# Reshaping a minibinder for sirohydrochlorin cobaltochelatase

Target, sirohydrochlorin cobaltochelatase from Propionibacteriaceae (possibly a single domain of it): MDVHEETLERTLPAAGPAIVVPAFLSAGHHVTHDIPTAIERTHGRARITSHVGPDLDPALRDRLTELGPLGDGVVLAPAGSNHERANRGTRATAERLSALLGRPVEVGFFHSAHPSPAEALARLRTAGAEDVSVATNVLLPGLYQKRIAALGLPTTRPIGVHEALIEAIVRRHLAALPHRPY

Starting binder, 71 residues: MDAEEEYRRSMRRNLRKFLEYVEENPDFNDGPFELIFEDEDGDDVVVVRMRFVDPDGKVRADPEVFEFPLQ

Backbone model:
């Protein structure tokens, strides 16, 4: 038995309804397998919503604007995943962010996937970008954020507490309610 | 303001306070998390559990439990 699956099953209520909102930037193994598996064992008492990642483009933009005027390009820096669906989602984020900013955005995975941050930076430089910043694709401060900051480029703080995150969670919770509590 | 909007406003307020608390206490916060919203019979609160799960699916900390007042 996977320790992770057992822990989630023990957390979910045995009888009452529950709504699981994954505050994840990409849909990896946990979102696509672990949570649904645990929820199936509740026989309809629990529900899962979509993950919040697709709603957070404005948060990434806002963190970038805190660094000052946009430069020539952006490295979007996530952890990466062994599961390609998650990495495709991250690449889609980069495409949307590029359109939102009017600047090239290259994904640089510092773990488990290519291109690396150095490879992403090299791609931007080859395309003519000199002034490059890093968008930290992490929700909270921690180990991954520290690794991203070590790249030596102007680097955003994590998304953190932002209206986009709050709205994404609240909207999902409200849409999943089994009946109106108001 | 109608009842739906009042509920939404209460949830936003509570969630913001909760996330600010989590951000201020970073020792066990690192990466993705999930929120589990639970109804409680007879109470004016929503119970919310937060579980931190790293990208490999390993639980990083014990769940935090909060009560969101519905006011």
């Amino acid at each position: 038995m996977d320790v992770h699956e057992e822990t989630l099953e023990r957390t979910l209520p045995a009888a009452g309804p529950a709504i699981v909102v994954p505050a994840f930037l990409s849909a990896g193994h946990h979102v696509t397998h672990d949570i649904p598996t645990a929820i199936e064992r509740t026989h309809g008492r629990a529900r899962i919503t979509s993950h919040v990642g697709p709603d957070l483009d404005p948060a990434l933009r806002d963190r970038l604007t805190e660094l000052g005027p946009l430069g020539d390009g952006v490295v979007l820096a996530p952890a990466g995943s062994n599961h390609e669906r998650a990495n495709r989602g991250t690449r889609a984020t980069a495409e949307r962010l590029s359109a939102l900013l009017g600047r090239p955005v290259e994904v640089g995975f510092f773990h488990s996937a290519h291109p690396s941050p150095a490879e992403a930076l090299a791609r931007l430089r080859t395309a003519g970008a000199e002034d490059v910043s890093v968008a930290t694709n992490v929700l909270l401060p921690g180990l991954y954020q520290k690794r991203i900051a070590a790249l030596g480029l102007p680097t955003t703080r994590p998304i953190g507490v932002h209206e986009a995150l709050i709205e994404a969670i609240v909207r999902r919770h409200l849409a999943a309610l089994p009946h109106r509590p108001y | 303001m109608d009842a739906e909007e009042e509920y939404r406003r209460s949830m936003r307020r509570n969630l913001r306070k909760f996330l600010e608390y989590v951000e201020e206490n970073p020792d066990f916060n690192d990466g993705p998390f999930e929120l589990i919203f639970e109804d409680e019979d007879g109470d004016d609160v929503v119970v919310v559990r937060m579980r931190f799960v790293d990208p490999d699916g390993k639980v990083r900390a014990d769940p935090e439990v909060f009560e969101f007042p519905l006011q």

The binder's first helix lies along a target helix bearing Ile166, Ile169, Val170, His173 and Leu174. Its first strand pairs with a target strand through backbone hydrogen bonds to Ile19, Val21 and Ala23. Other binder residues reach the target's loop around Leu140 and the region near its His4 and His30.

All structures and binding effects here are computed estimates that would need confirming by experiment. Each design makes replacements in the incumbent, the best binder so far, and is compared with it.

## Design 1: positions 34 and 37

Is glutamate 34 to aspartate, with phenylalanine 37 to glycine, better, worse or a tie?

Result: Predicted to be far worse. The starting binder stays.

Both positions lie on the binder's first strand. Glu34 hydrogen-bonds to target His30, while Phe37 pairs with the backbone of target Ile19 and rests against Val21, Ile169 and His173. Neither new residue keeps a steady contact, and the binder adopts a different pose. Aspartate may be too short, and glycine both removes the ring and probably loosens the strand.

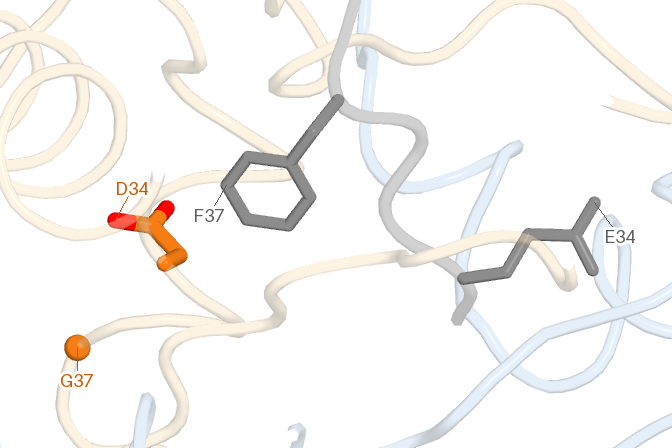
Glutamate 34 to aspartate and phenylalanine 37 to glycine, with the old binder laid onto the new pose; close-ups show old side chains gray, new ones orange and target residues blue, though none is near enough here. Each close-up shows one of several predicted models, with close polar atoms joined by dashes; only those that persist from model to model count as bonds in the text.

## Design 2: positions 4 and 33

Does glutamate 4 to arginine, with phenylalanine 33 to leucine, give a stronger binder, a weaker one or no change?

Result: A weaker binder in the model, so neither replacement is kept.

On the binder's helix, Arg4 trades contact with target Tyr182 for a hydrogen bond to the backbone of Leu174. On its strand, Leu33 still pairs with target Ala23 but misses Leu139 and Leu140, which the phenylalanine touches. Leucine may be too small to span that hydrophobic patch.

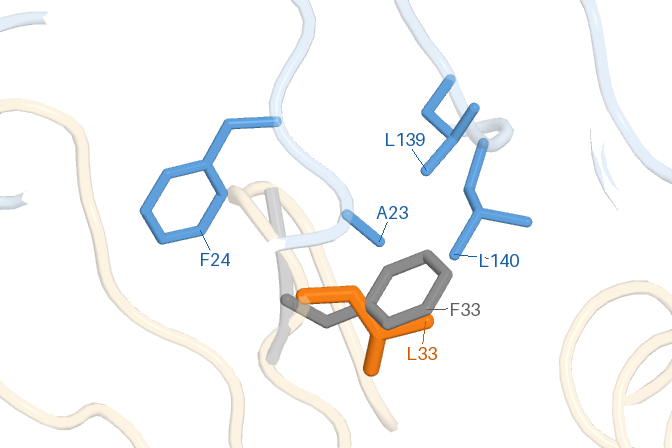
Phenylalanine 33 to leucine, with target Ala23, Phe24, Leu139 and Leu140.

## Design 3: positions 33 and 52

What is the binding outcome of phenylalanine 33 to leucine together with phenylalanine 52 to leucine?

Result: A predicted reduction. The incumbent stands.

These rings reach target Leu140 from the binder's first and second strands. Leu33 retains only its backbone bond to target Ala23, and Leu52 makes no steady contact. Both replacements are still hydrophobic, which suggests that size and shape matter here too.

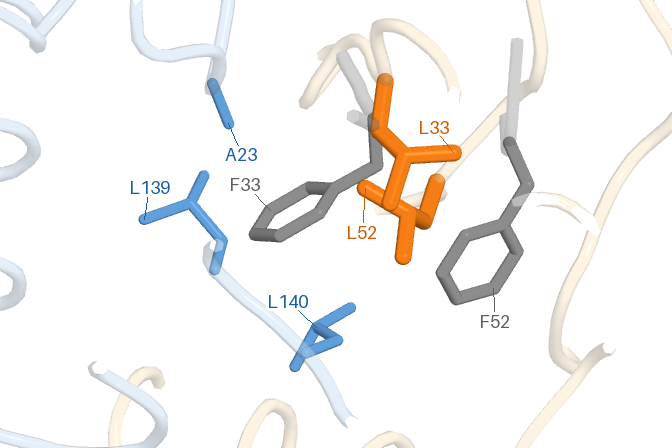
Phenylalanines 33 and 52 to leucine, with target Ala23, Leu139 and Leu140.

## Design 4: positions 30 and 37

Do aspartate 30 to methionine and phenylalanine 37 to leucine make a better or a worse binder?

Result: A worse binder, by prediction. Both are dropped.

In a binder loop, Asp30 hydrogen-bonds to the backbone of target Leu143. Methionine lacks the carboxylate suited to that job and only grazes target Pro141. Leu37 preserves the strand pairing and contact with target His173, but loses Val21 and Ile169. Either loss could explain the decline.

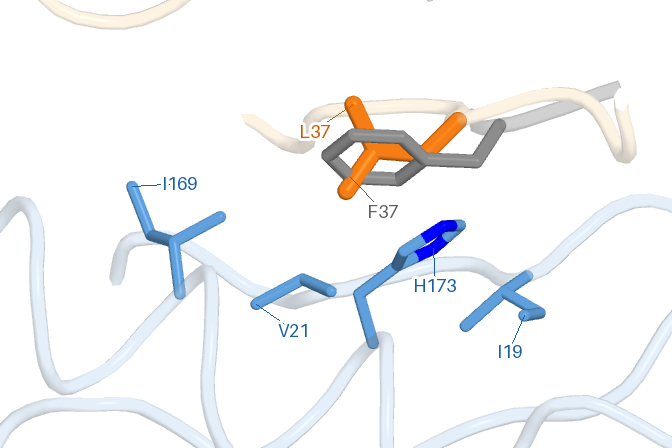
Phenylalanine 37 to leucine, with target Ile19, Val21, Ile169 and His173.

## Design 5: positions 53 and 57

With valine 53 to serine and glycine 57 to tyrosine, is binding worse or better than the incumbent's?

Result: It is expected to be much worse, and the incumbent remains.

Both sit in the loop after the binder's second strand. Ser53 still touches target His30, but Tyr57 loses the glycine's backbone hydrogen bond to target His4. The pose shifts, separating binder Phe33 from target Leu139 and binder Phe52 from target Leu140. The loop may need glycine's flexibility, although the serine could also contribute.

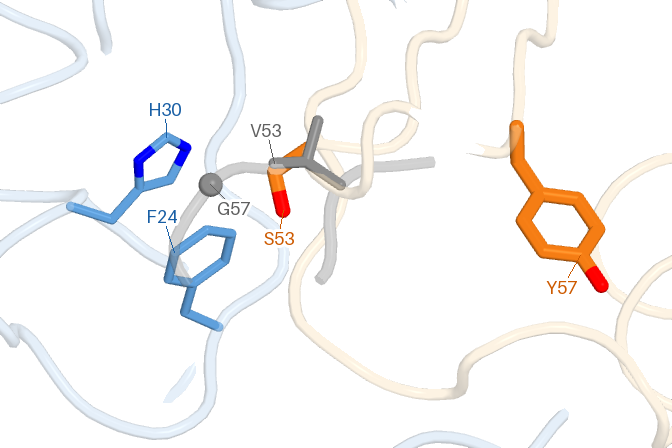
Glycine 57 to tyrosine and valine 53 to serine, with target Phe24 and His30 and the old binder laid onto the new pose.

## Design 6: positions 4 and 35

Would glutamate 4 to methionine and leucine 35 to phenylalanine help or hurt?

Result: They are predicted to hurt badly, so neither carries forward.

Met4 keeps the contact with target Tyr182. Phe35, in the middle of the paired strand, keeps the leucine's contacts with target Val21 and Ile169 and adds Ala23. Elsewhere, binder Tyr7 loses target Pro181 and Tyr182, and binder Phe52 loses target Leu140. The larger ring may crowd its neighbors, but the local contacts do not explain so large a fall.

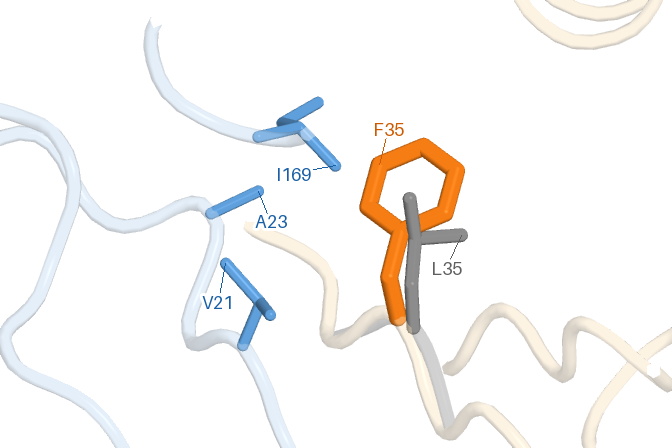
Leucine 35 to phenylalanine, with target Val21, Ala23 and Ile169.

## Design 7: positions 8 and 55

Should arginine 8 to phenylalanine, with proline 55 to valine, be tagged better, worse or a tie?

Result: Far worse, as computed. The starting binder is still the incumbent.

On the helix, Phe8 keeps contact with target Leu174 and adds Val170. In the loop, Val55 loses the proline's contact with target Tyr144. The pose shifts, and binder Tyr7 and Phe52 lose target Leu174 and Leu140, respectively. The new ring may displace Tyr7, or the loop may miss proline's rigidity.

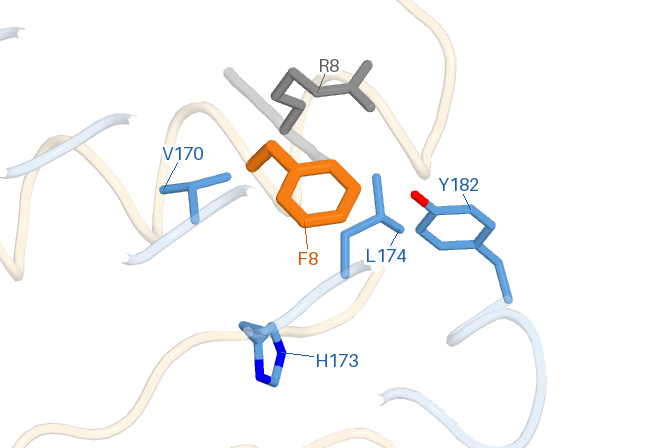
Arginine 8 to phenylalanine, with target Val170, His173, Leu174 and Tyr182.

## Design 8: positions 23 and 70

Where do glutamate 23 to methionine and leucine 70 to lysine belong: stronger binder, weaker binder or no change?

Result: A stronger predicted binder. This becomes the incumbent, carrying Met23 and Lys70.

Late in the binder's helix, Glu23 touches target Pro141 and Val161. Methionine keeps Pro141 and exchanges Val161 for Leu140 and Gly160, and an uncharged side chain plausibly suits this largely nonpolar surface. Near the binder's C terminus, Lys70 reaches target Pro181, where leucine has no steady contact. Binder Asp30 also gains backbone bonds to target Leu139 and Leu140. The credit belongs to the pair.

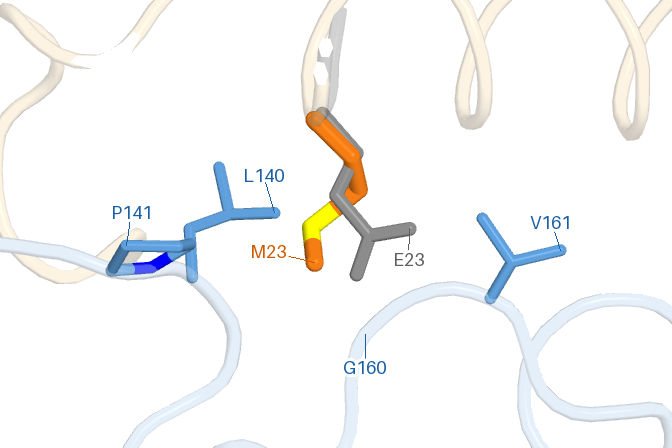
Glutamate 23 to methionine, with target Leu140, Pro141, Gly160 and Val161.

## Design 9: positions 23 and 28

What happens to binding with methionine 23 to glutamine and phenylalanine 28 to leucine?

Result: No meaningful shift is predicted, and the incumbent stays.

Gln23 touches target Pro141 and hydrogen-bonds to the backbone of Val161, perhaps offsetting its lost contacts with Leu140 and Gly160. In the following binder loop, Phe28 only brushes the target, so Leu28 has little to lose. Binder Asp30's new backbone bonds disappear, suggesting they are dispensable. Position 23 seems to accept a polar, uncharged residue too.

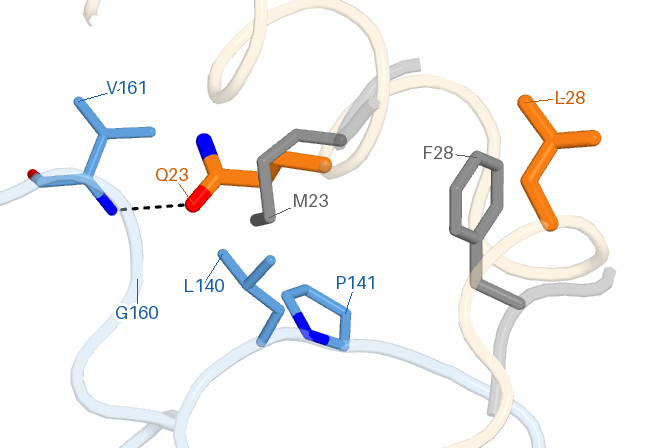
Methionine 23 to glutamine and phenylalanine 28 to leucine, with target Leu140, Pro141, Gly160 and Val161.

## Design 10: positions 16 and 51

Do arginine 16 to histidine and arginine 51 to lysine leave us with a better or a worse binder?

Result: A much worse binder in the model. Both arginines stay.

From the helix, Arg16 forms a salt bridge with target Glu163 and touches Ile166. Histidine, shorter and mostly neutral, meets only target Val161. On the second strand, Lys51 loses target Leu8 and scarcely reaches Thr11. The pose shifts, possibly because both arginines help hold it in place.

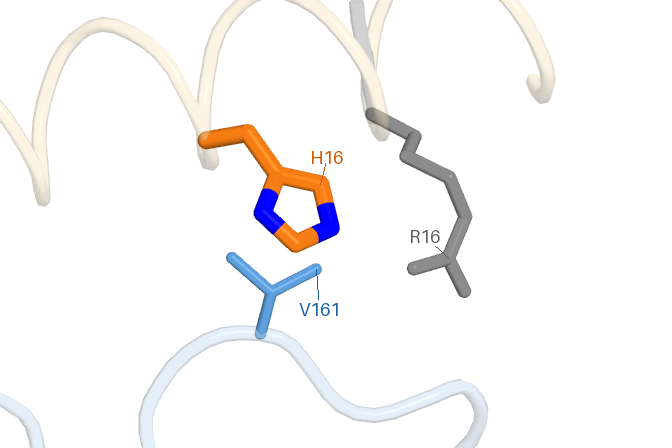
Arginine 16 to histidine, with target Val161 and the old binder laid onto the new pose.

## Design 11: positions 16 and 37

Does arginine 16 to leucine, with phenylalanine 37 to leucine, bind worse or better than the incumbent?

Result: It is predicted to bind worse and is set aside.

Leu16 still touches target Ile166 but cannot form the salt bridge. Leu37 retains target Val21 this time, yet again misses Ile169. Binder Met11 and Arg12 also lose target Val170. The recurring losses suggest a role for both the charge at 16 and the ring at 37, though neither is tested alone.

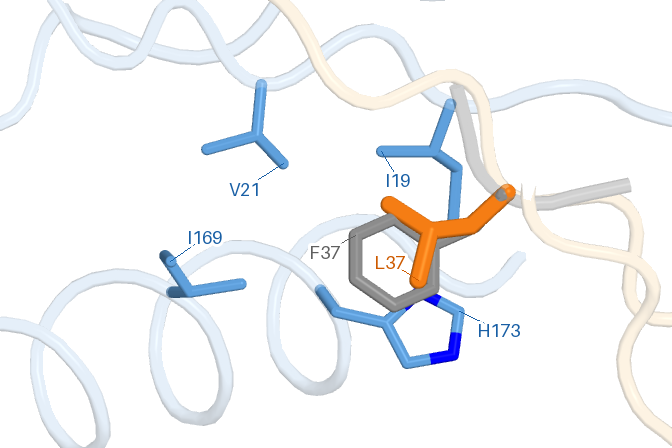
Phenylalanine 37 to leucine, with target Ile19, Val21, Ile169 and His173.

## Design 12: positions 8 and 37

Would arginine 8 to glutamine and phenylalanine 37 to tyrosine help or hurt the interaction?

Result: Neither, really. Predicted binding is comparable, and the incumbent remains.

Gln8 keeps contact with target Leu174, so a positive charge seems optional there. Tyr37 reproduces the phenylalanine's contacts, including target Ile169. Set beside the glycine and leucine designs, this suggests that the pocket favors an aromatic ring and tolerates a hydroxyl.

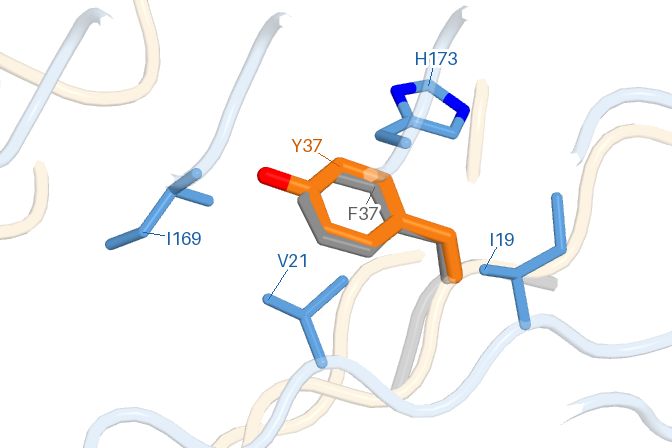
Phenylalanine 37 to tyrosine, with target Ile19, Val21, Ile169 and His173.

## Design 13: positions 53 and 59

Is valine 53 to leucine, with valine 59 to glutamate, better, worse or a tie?

Result: Better, by prediction. Leu53 and Glu59 join Met23 and Lys70 in the new incumbent.

Both replacements are in a binder loop. Leu53 keeps target Phe24, a natural hydrophobic partner, but loses His30. Glu59 gives up the valine's backbone bond to target His4 and only skims Thr7. Elsewhere, binder Lys58 meets target His4, binder Glu34 touches target Val20, and binder Arg8 forms a salt bridge with target Glu167. The replaced residues' own contacts do not explain the gain, which may come from these wider adjustments.

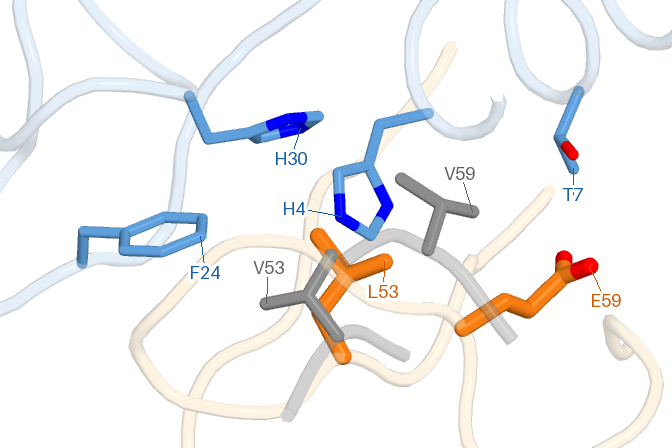
Valine 53 to leucine and valine 59 to glutamate, with target His4, Thr7, Phe24 and His30.

## Design 14: positions 34 and 38

Do glutamate 34 to tyrosine and glutamate 38 to arginine yield a stronger binder, a weaker one or no change?

Result: A far weaker binder, as modeled. Neither is kept.

Tyr34 spreads across target Leu8, Val20, Phe24 and His30, but loses the hydrogen bond to His30. Further along the strand, Arg38 reverses the charge and touches target Ala15 instead of Pro13. Binder Tyr7 also loses its packing against target His173. Broader contact at 34 apparently cannot offset these changes.

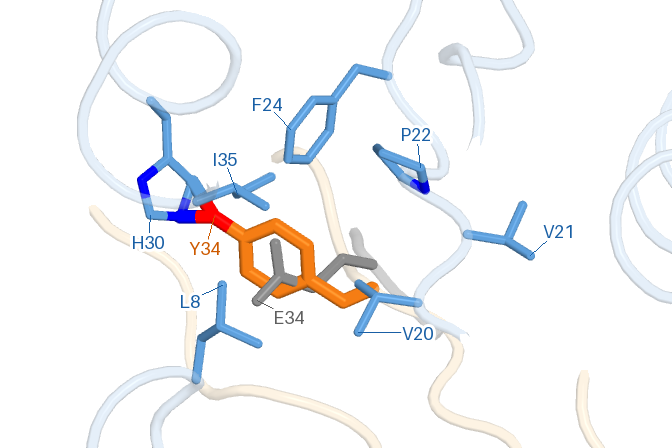
Glutamate 34 to tyrosine, with target residues including Leu8, Val20, Phe24 and His30.

## Design 15: positions 34 and 56

What is the outcome of glutamate 34 to tyrosine with aspartate 56 to glutamate?

Result: A reduction in predicted binding. The incumbent holds.

Tyr34 lies against target Val20, Pro22, Phe24 and Ile35, again without bonding to His30. In the binder loop, Asp56 has only faint contacts and Glu56 has no steady ones. Binder Tyr7 loses its hydrogen bond to target His173. Every replacement tried at 34 loses the bond to target His30, hinting that glutamate's reach and carboxylate both matter.

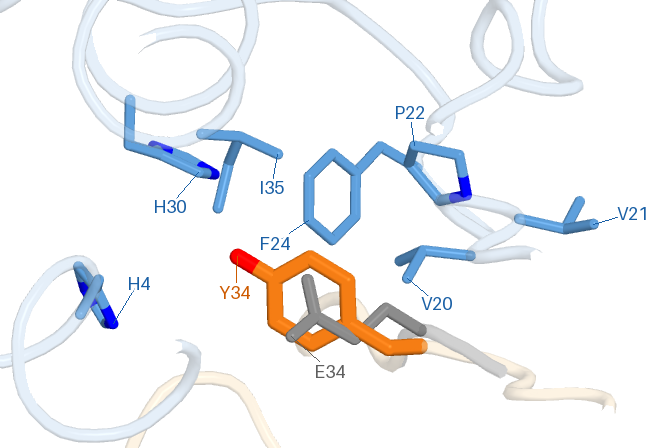
Glutamate 34 to tyrosine, with target residues including Val20, Pro22, Phe24, His30 and Ile35.

## The final binder

Design 13 is the best overall. It carries Met23, Leu53, Glu59 and Lys70, has a confidently modeled interface, and is predicted to bind far better than the starting binder.

Final sequence: MDAEEEYRRSMRRNLRKFLEYVMENPDFNDGPFELIFEDEDGDDVVVVRMRFLDPDGKERADPEVFEFPKQ

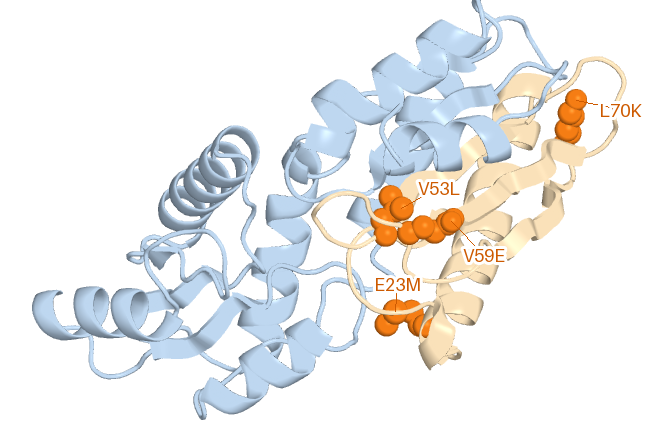
The whole final complex, with the target pale blue, the binder pale orange and side chains that differ from the start as orange spheres.

## What this target wants

Replacements always came in pairs, so preferences at single positions are inferences. The predictions favor a binder strand paired with target Ile19, Val21 and Ala23. It carries phenylalanine at 33 for target Leu139 and Leu140, glutamate at 34 for target His30, leucine at 35, and phenylalanine or tyrosine at 37 for the pocket by target Ile169.

On the binder's helix, Tyr7, Met11 and Leu15, never replaced here, cover the target's surface from Ile166 to Leu174, while Arg12 and Arg16 meet its acidic Glu163 and Glu167. Methionine or glutamine suits binder position 23, and arginine or glutamine suits position 8. In the binder's loops, the predictions favor keeping Asp30, Pro55 and Gly57, and adopting Leu53 with Glu59 and Lys70 alongside Met23.

They argue against shrinking the binder's rings at 33, 37 and 52, removing the charge at 16, or adding bulky aromatics at 8, 34, 35 and 57. Against this target, a side chain that touches more does not necessarily improve predicted binding.